Q: What surface of the target does the binder cover?

A: The target is a CBS domain-containing protein from Lysobacter, possibly just one domain of it, and the binder, a nanobody, covers a patch of strands and adjoining loops. Structures and outcomes here are computed, not measured, so each change in binding is a model's estimate of the interface.

Q: The target sequence is: MSRSNTVRELIKRAPITTNPTDPLSEAYRLMREHDVSQLPVLDGGHIAGIVDESDILLHVYGDPKRFADPVSIAMVTRLELTPAGASLETLLPIFERGHVAMIAENGKLTGLITRVDLLDWLGSAVA

The starting nanobody is: QVQLQESGGGLVQAGESLRLSCAASGGTFSTNVMGWFRQAPGKEREFVASILSSGTRLYAMDFVKGRFTISRDNSKNTLYLQMNSLKPEDTAVYYCAADRATAFIPPAGGWDYWGQGTQVTVSS

In silico complex, binder last:
Amino acid sequence: MSRSNTVRELIKRAPITTNPTDPLSEAYRLMREHDVSQLPVLDGGHIAGIVDESDILLHVYGDPKRFADPVSIAMVTRLELTPAGASLETLLPIFERGHVAMIAENGKLTGLITRVDLLDWLGSAVA
Amino acid sequence: QVQLQESGGGLVQAGESLRLSCAASGGTFSTNVMGWFRQAPGKEREFVASILSSGTRLYAMDFVKGRFTISRDNSKNTLYLQMNSLKPEDTAVYYCAADRATAFIPPAGGWDYWGQGTQVTVSS
């Protein structure tokens, strides 16, 4: 009877996401509401990229009207994946940076984990 | 029906760079997810990187962070892996793979098509 402390146990099906045509202001609102600095960008259910609070800042600093620009202009299309079999400790550096963890099995994106997901899991396990 | 052939492997010193190529034939290259896997002796095959038909690039976080770049040239039906700052632990057979699945999908099956592999050996 082995209790697994792997990221697979935390995967949620309904992560907080945005889409490429949403305004950056909406992405920023979601980041604040859910206490994350990074959001996955999905287009029709497909991963298109990831948008970061820092990238939004750089885009809008010189002209706040740019908050109306689409997420696609600020998102990045280089994503790093965490294997589902990885230990929970691998999430801590990701969450320290305010990012979400993009989870894969066999090279295929299968889920997303946030800081709140880990906190909820820890709270329910030890309470 | 897709056939994949890797090339560009070899023996290199730690810290050096190598570019792997994968030539695809017998199918539609531009609509597939393309990827690289590797298998070190005595270990399980592990994911390295993939590139979606959209151009979005996915990397395994723990051992390729910032050192490897995946790219594709649809006009040549060729996938590339640029490997910089190579380390002895990068020693493995590198496999090209292709898959027709394009969506954010729950875990299922393996990839549709695989190459024969190319050996990369990094000495210290």
């Amino acid at each position: 009877m082995s209790r697994s402390n792997t990221v697979r146990e935390l995967i949620k099906r309904a992560p907080i996401t945005t889409n490429p045509t949403d305004p950056l202001s909406e992405a920023y609102r979601l980041m604040r509401e859910h206490d994350v600095s990074q959001l996955p960008v999905l287009d029709g259910g497909h991963i298109a990229g990831i948008v970061d609070e820092s990238d939004i800042l750089l885009h809008v600093y010189g002209d706040p009207k740019r908050f109306a620009d689409p997420v696609s202009i600020a998102m990045v299309t280089r994503l790093e994946l965490t294997p589902a079999g990885a230990s929970l400790e691998t999430l801590l550096p990701i969450f320290e940076r305010g990012h979400v963890a993009m989870i894969a099995e066999n090279g295929k994106l299968t889920g997303l984990i946030t800081r709140v997901d880990l906190l909820d899991w820890l709270g329910s396990a030890v309470a | 029906q897709v056939q994949l052939q890797e090339s560009g492997g070899g023996l290199v010193q730690a810290g050096e760079s190598l570019r792997l190529s994968c030539a695809a034939s017998g199918g539609t290259f531009s609509t597939n997810v393309m990827g690289w896997f590797r298998q070190a002796p005595g270990k399980e095959r592990e994911f390295v990187a993939s590139i979606l038909s959209s151009g979005t690039r996915l990397y395994a976080m723990d051992f390729v962070k910032g050192r490897f770049t995946i790219s594709r040239d649809n006009s040549k039906n060729t996938l590339y892996l640029q490997m910089n700052s190579l380390k002895p632990e990068d020693t493995a057979v590198y496999y090209c793979a292709a898959d027709r699945a394009t969506a954010f999908i729950p875990p299922a099956g393996g990839w549709d098509y695989w190459g024969q592999g190319t050996q990369v050996t990094v000495s210290s």

How do they meet?

A: Numbering runs sequentially along each chain, not by an antibody scheme. The binder's R57, Y59 and M61, in and just after CDR2, form backbone hydrogen bonds with the target's T77, L79 and L81. In CDR3, binder D99 makes a salt bridge with target K108.

Q: Following G55L, how does the binder compare with the starting design?

A: It is predicted to bind far worse. This CDR2 glycine has no steady target contact, yet with leucine the model finds no reliable placement for the binder. The contacts don't explain it, though the loop may need a backbone shape that glycine allows. The start remains the working design.

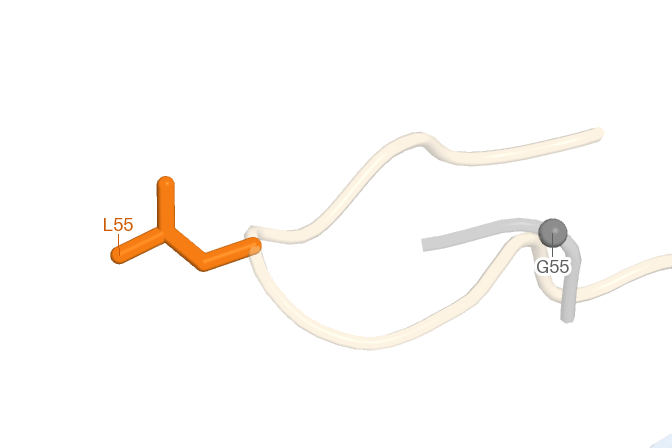
G55L is laid onto the earlier pose, with the old side chain gray and the new one orange; target residues, blue in these close-ups, are too distant to draw here. Dashes in these pictures mark polar contacts in a single prediction; the text follows the consensus of the predictions, so the two can differ.

Q: How would you describe the impact of T56S+F104T+G109L?

A: Positive, most likely, and this becomes the working design. In CDR3, the glycine at 109 only grazes the target, whereas leucine rests against target E105 and T110 and makes a backbone hydrogen bond to N106. The new T104 loses light contact with target L42 and G45, and S56 in CDR2 gives up threonine's hydrogen bond and close fit to target A48. The binder shifts, gaining CDR3 contacts while losing backbone bonds to target T77 and L79. Leucine's added surface plausibly helps, but the mutations come together.

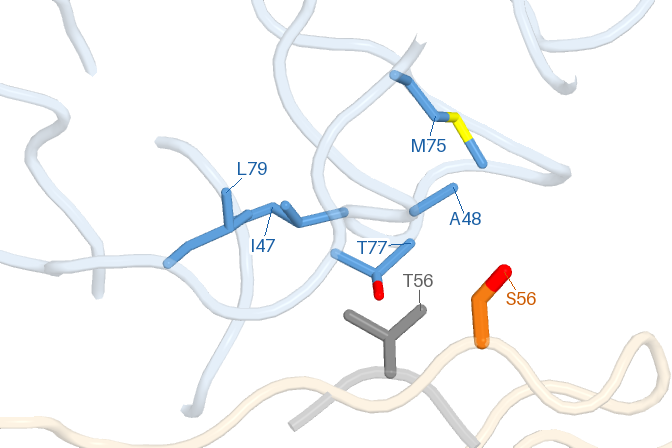
T56S is shown with target I47, A48, M75, T77 and L79.

Q: Verdict on R57Y+P107S+G110L?

A: Strongly detrimental, by prediction. Tyrosine at 57 replaces a like-charge encounter with target R78 by packing and a hydrogen bond, and backbone bonds to T77 and L79 return. In CDR3, however, serine loses the proline's contact with target G45 and K108, while position 110 keeps its backbone bond to K108. Losing proline's rigidity or glycine's freedom may outweigh the attractive CDR2 contacts.

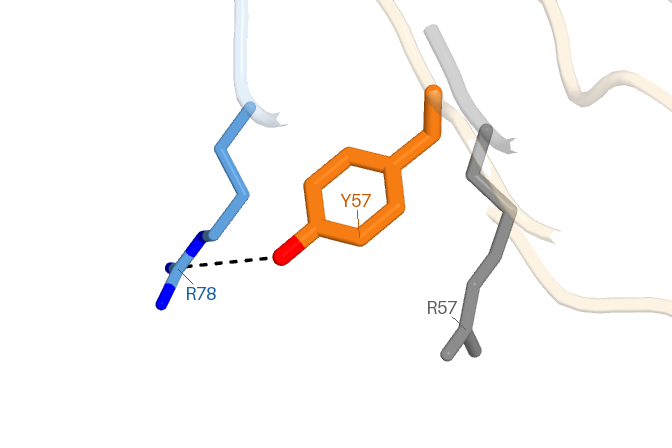
R57Y is shown with target R78.

Q: Is the V33T+L109G+G110L variant predicted to strengthen or weaken binding?

A: To weaken it greatly, leaving no dependable pose. In the working design, V33 in CDR1 lies against target H46, binder L109 against target E105 and T110, and binder G110 bonds to K108 through its backbone. Moving the leucine one place along apparently cannot substitute for it, although the more polar residue at 33 may also matter.

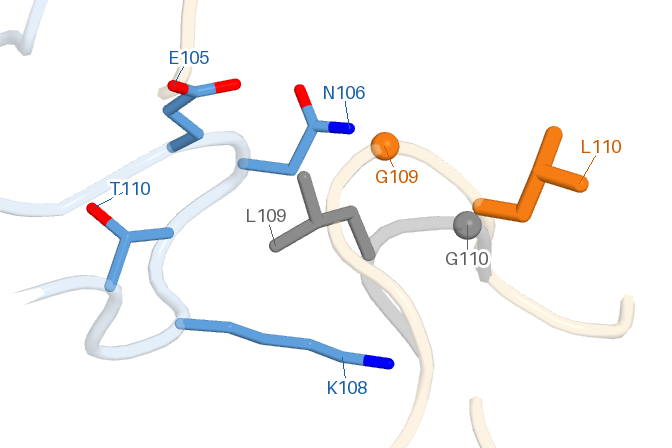
L109G+G110L is laid onto the earlier pose, beside target E105, N106, K108 and T110.

Q: What's the likely effect of L52Y?

A: Likely a large loss in binding. This CDR2 leucine sits against target D43 and A48, while tyrosine meets H46 and I47 instead. Despite some new contacts elsewhere, binder F47, P107 and W111 lose their packing with target N106, G45 and H46, respectively. The larger ring seems to unsettle its surroundings in this design.

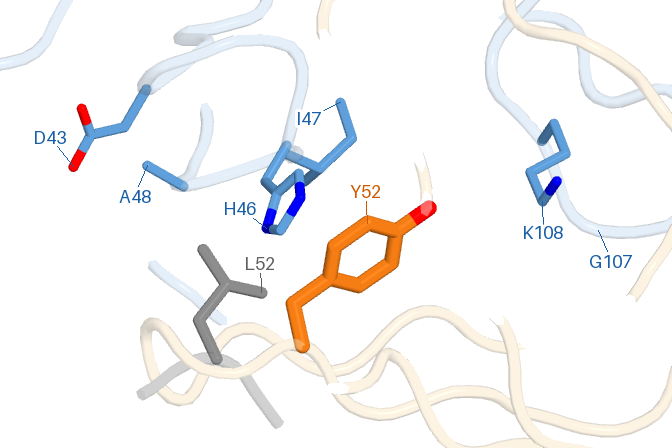
L52Y is shown with target D43, H46, I47, A48, G107 and K108.

Q: Can you tell me whether L52N+L58E+L109G damages the interface?

A: Yes, binding likely suffers badly, and no convincing pose emerges. All three binder leucines supply packing, with L58 in CDR2 lying against target I47, L79 and L81. A charged glutamate is a poor chemical match for that hydrophobic patch, but the loss cannot be assigned to one mutation.

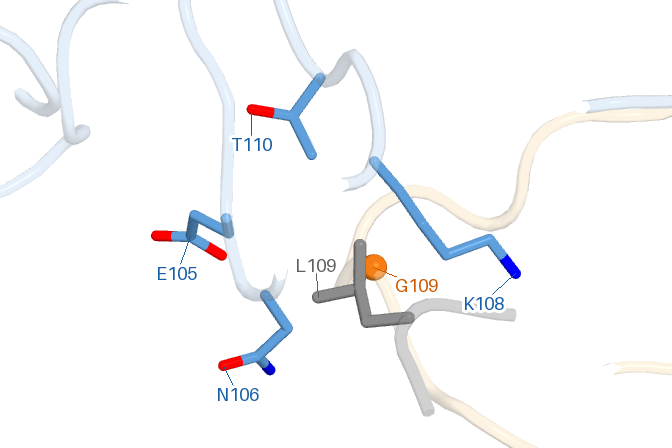
L109G is shown with target E105, N106, K108 and T110.

Q: Following L52I+L58F+R100V, how does the binder compare with the working design?

A: It is expected to bind far worse. Isoleucine at 52 only brushes target D43, phenylalanine at 58 has no steady hold on the hydrophobic patch, and valine at 100 in CDR3 loses a faint contact with target G44. The binder also shifts. The CDR2 replacements are still hydrophobic, which suggests that shape matters as well.

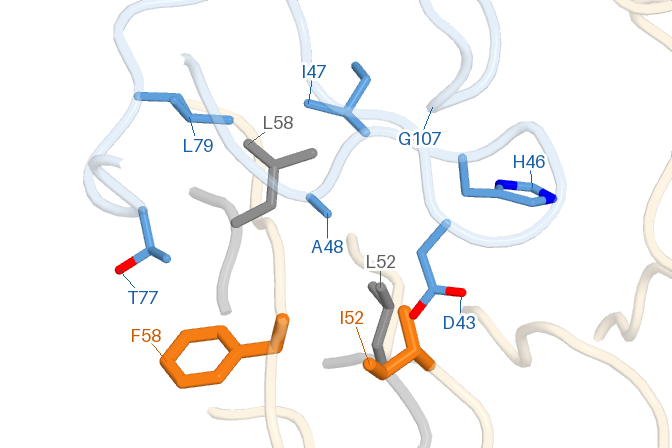
L52I+L58F is shown with target D43, H46, I47, A48, T77, L79 and G107.

Q: What impact does T104F have?

A: Negligible, most likely, so the working design keeps threonine. Neither side chain steadily touches the target, and the only gain is binder Y59 against target R78. An aromatic ring presumably adds little when it has nothing to rest on.

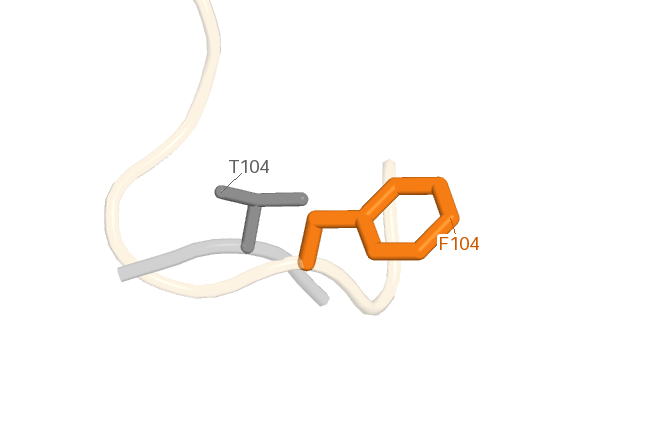
T104F is shown with no target residue close enough to draw.

Q: Verdict on R57P+P107M+L109G?

A: Predicted to be detrimental. Proline at 57 removes the like charge near target R78 but scarcely reaches T77. Methionine at 107 trades target G45 and K108 for P15. Glycine at 109 gives up leucine's contacts, and binder A108 loses its backbone bond to target K108. A looser CDR3 grip is a plausible cause.

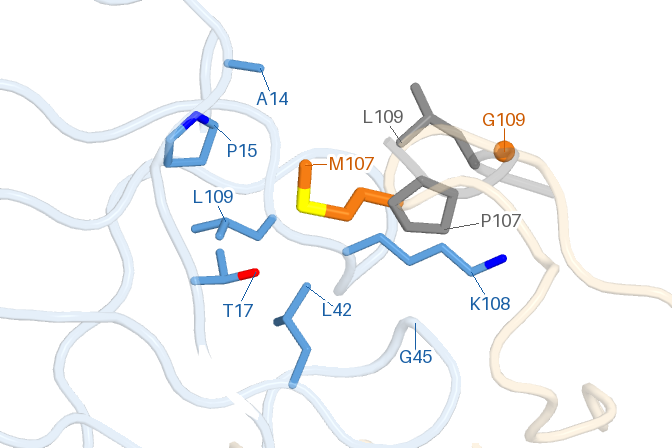
P107M+L109G is shown with target A14, P15, T17, L42, G45, K108 and L109.

Q: Is S56T predicted to strengthen or weaken binding?

A: To strengthen it, and the working design takes this mutation. Serine only skims target A48, M75 and T77, whereas the restored threonine fits against A48 and T77. Its extra methyl group probably fills the gap. This also suggests that the earlier gain came despite T56S.

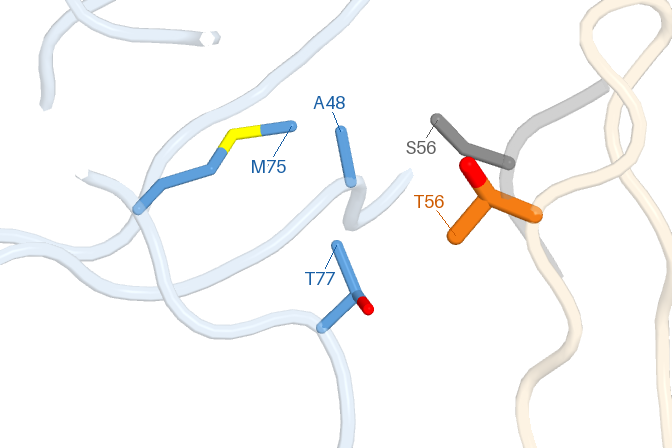
S56T is shown with target A48, M75 and T77.

Q: What's the likely effect of L109H?

A: Likely a loss in binding. Histidine retains the backbone bond to target N106 but loses the packing against E105 and T110, and a new contact between binder M61 and target E80 evidently does not compensate. As a single mutation, this points to the value of leucine's side chain, which may fit the nonpolar parts of those residues better than a flat, polar ring.

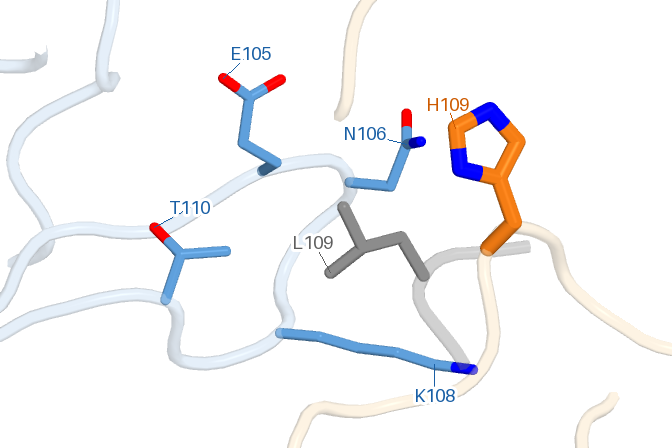
L109H is shown with target E105, N106, K108 and T110.

Q: Does L52Y damage the interface with binder T56 in place?

A: No, binding likely holds at about the same level, and the mutation is not carried forward. Leucine here contacts target H46 and A48, while tyrosine meets I47. The binder shifts, gaining hydrogen bonds from T56 and R57 to the backbone of target A48 and T77, but losing contacts with H46 and N106. The same mutation is predicted to be very costly alongside S56, so its effect appears to depend on that nearby residue.

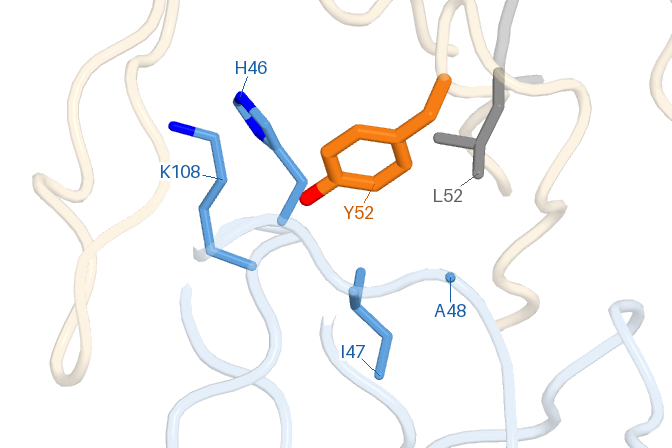
L52Y is shown with target H46, I47, A48 and K108.

Q: Following D99S, how does the binder compare with the working design?

A: It is modelled to bind far worse, with no trustworthy pose. Binder D99 forms the salt bridge with target K108 and both touches and hydrogen-bonds to H46. Serine is shorter and uncharged, so the result suggests that this acid anchors CDR3.

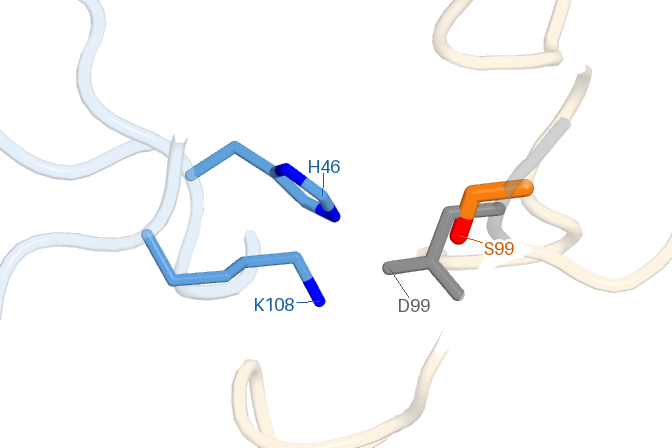
D99S is shown with target H46 and K108.

Q: How would you describe the impact of D99L+R100K+L109E?

A: Strongly negative, most likely. Leucine at 99 touches target K108 but cannot pair with its charge, and lysine at 100 has no steady contact. Glutamate at 109 makes a backbone bond to K108 but loses leucine's contacts, and the binder shifts, rearranging its framework and CDR2 packing. This agrees with the single mutations at 99 and 109.

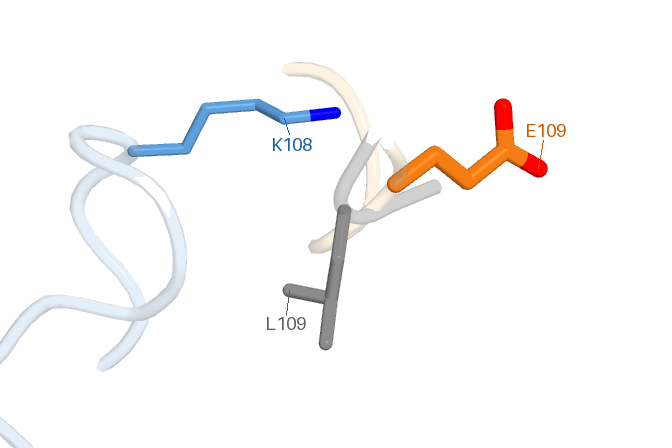
L109E is shown with target K108, with the old binder laid onto the new pose.

Q: Verdict on L52Y+T104F+I105P?

A: Predicted to be beneficial, so this becomes the working design. Neither T104 nor I105 has a steady contact beforehand. Now binder F104 nestles among target P15, L42, L109, T110 and G111 and forms a backbone bond with G45, while P105 just reaches R13. Y52 exchanges target H46 and A48 for I47. The binder shifts, losing some packing but regaining backbone bonds from R57 to target T77 and L79. Proline may shape CDR3 so that the ring reaches its pocket, although I105P is never tested alone.

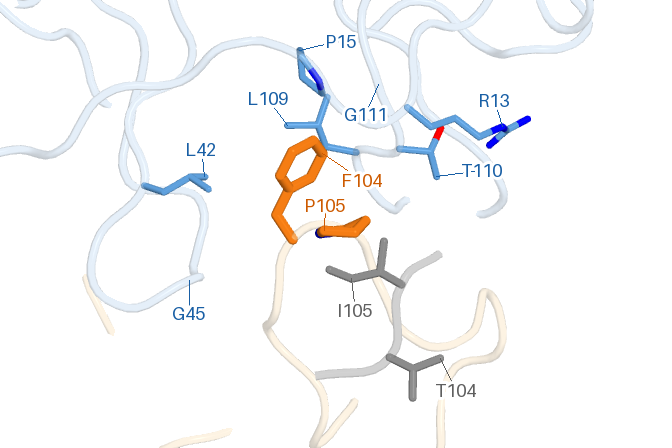
T104F+I105P is shown with target R13, P15, L42, G45, L109, T110 and G111, with the old binder laid onto the new pose.

Q: Which design is best overall?

A: That last variant, which has a confidently modelled interface and is predicted to bind far better than the start. With positions 56 and 104 restored, its net mutations are L52Y+I105P+G109L.

Its sequence is: QVQLQESGGGLVQAGESLRLSCAASGGTFSTNVMGWFRQAPGKEREFVASIYSSGTRLYAMDFVKGRFTISRDNSKNTLYLQMNSLKPEDTAVYYCAADRATAFPPPALGWDYWGQGTQVTVSS

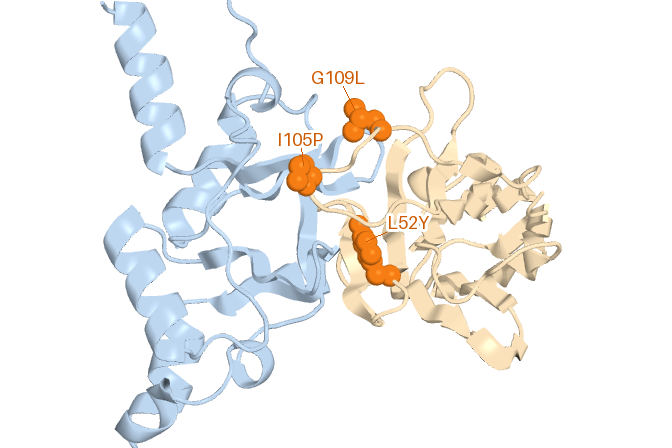
The final complex has the target in pale blue, the binder in pale orange and the side chains that differ from the start as orange spheres.

Q: What does this target want from a binder?

A: The predictions favor backbone pairing of binder positions 57, 59 and 61 along target T77 to L81, with threonine at 56 against A48 and leucine at 58 against L79 and L81. In CDR3, they favor aspartate at 99 for target K108, leucine at 109 beside target E105, and phenylalanine at 104 when it can reach the pocket around target P15 and L42. That arrangement appears with binder Y52 and P105, so those are best kept together.

The predictions argue against leucine at 55, removing the acid at 99, a polar residue at 109, and Y52 alongside S56. Replacing binder L58, P107 or G110 also looks risky, though that evidence comes only from combined mutations.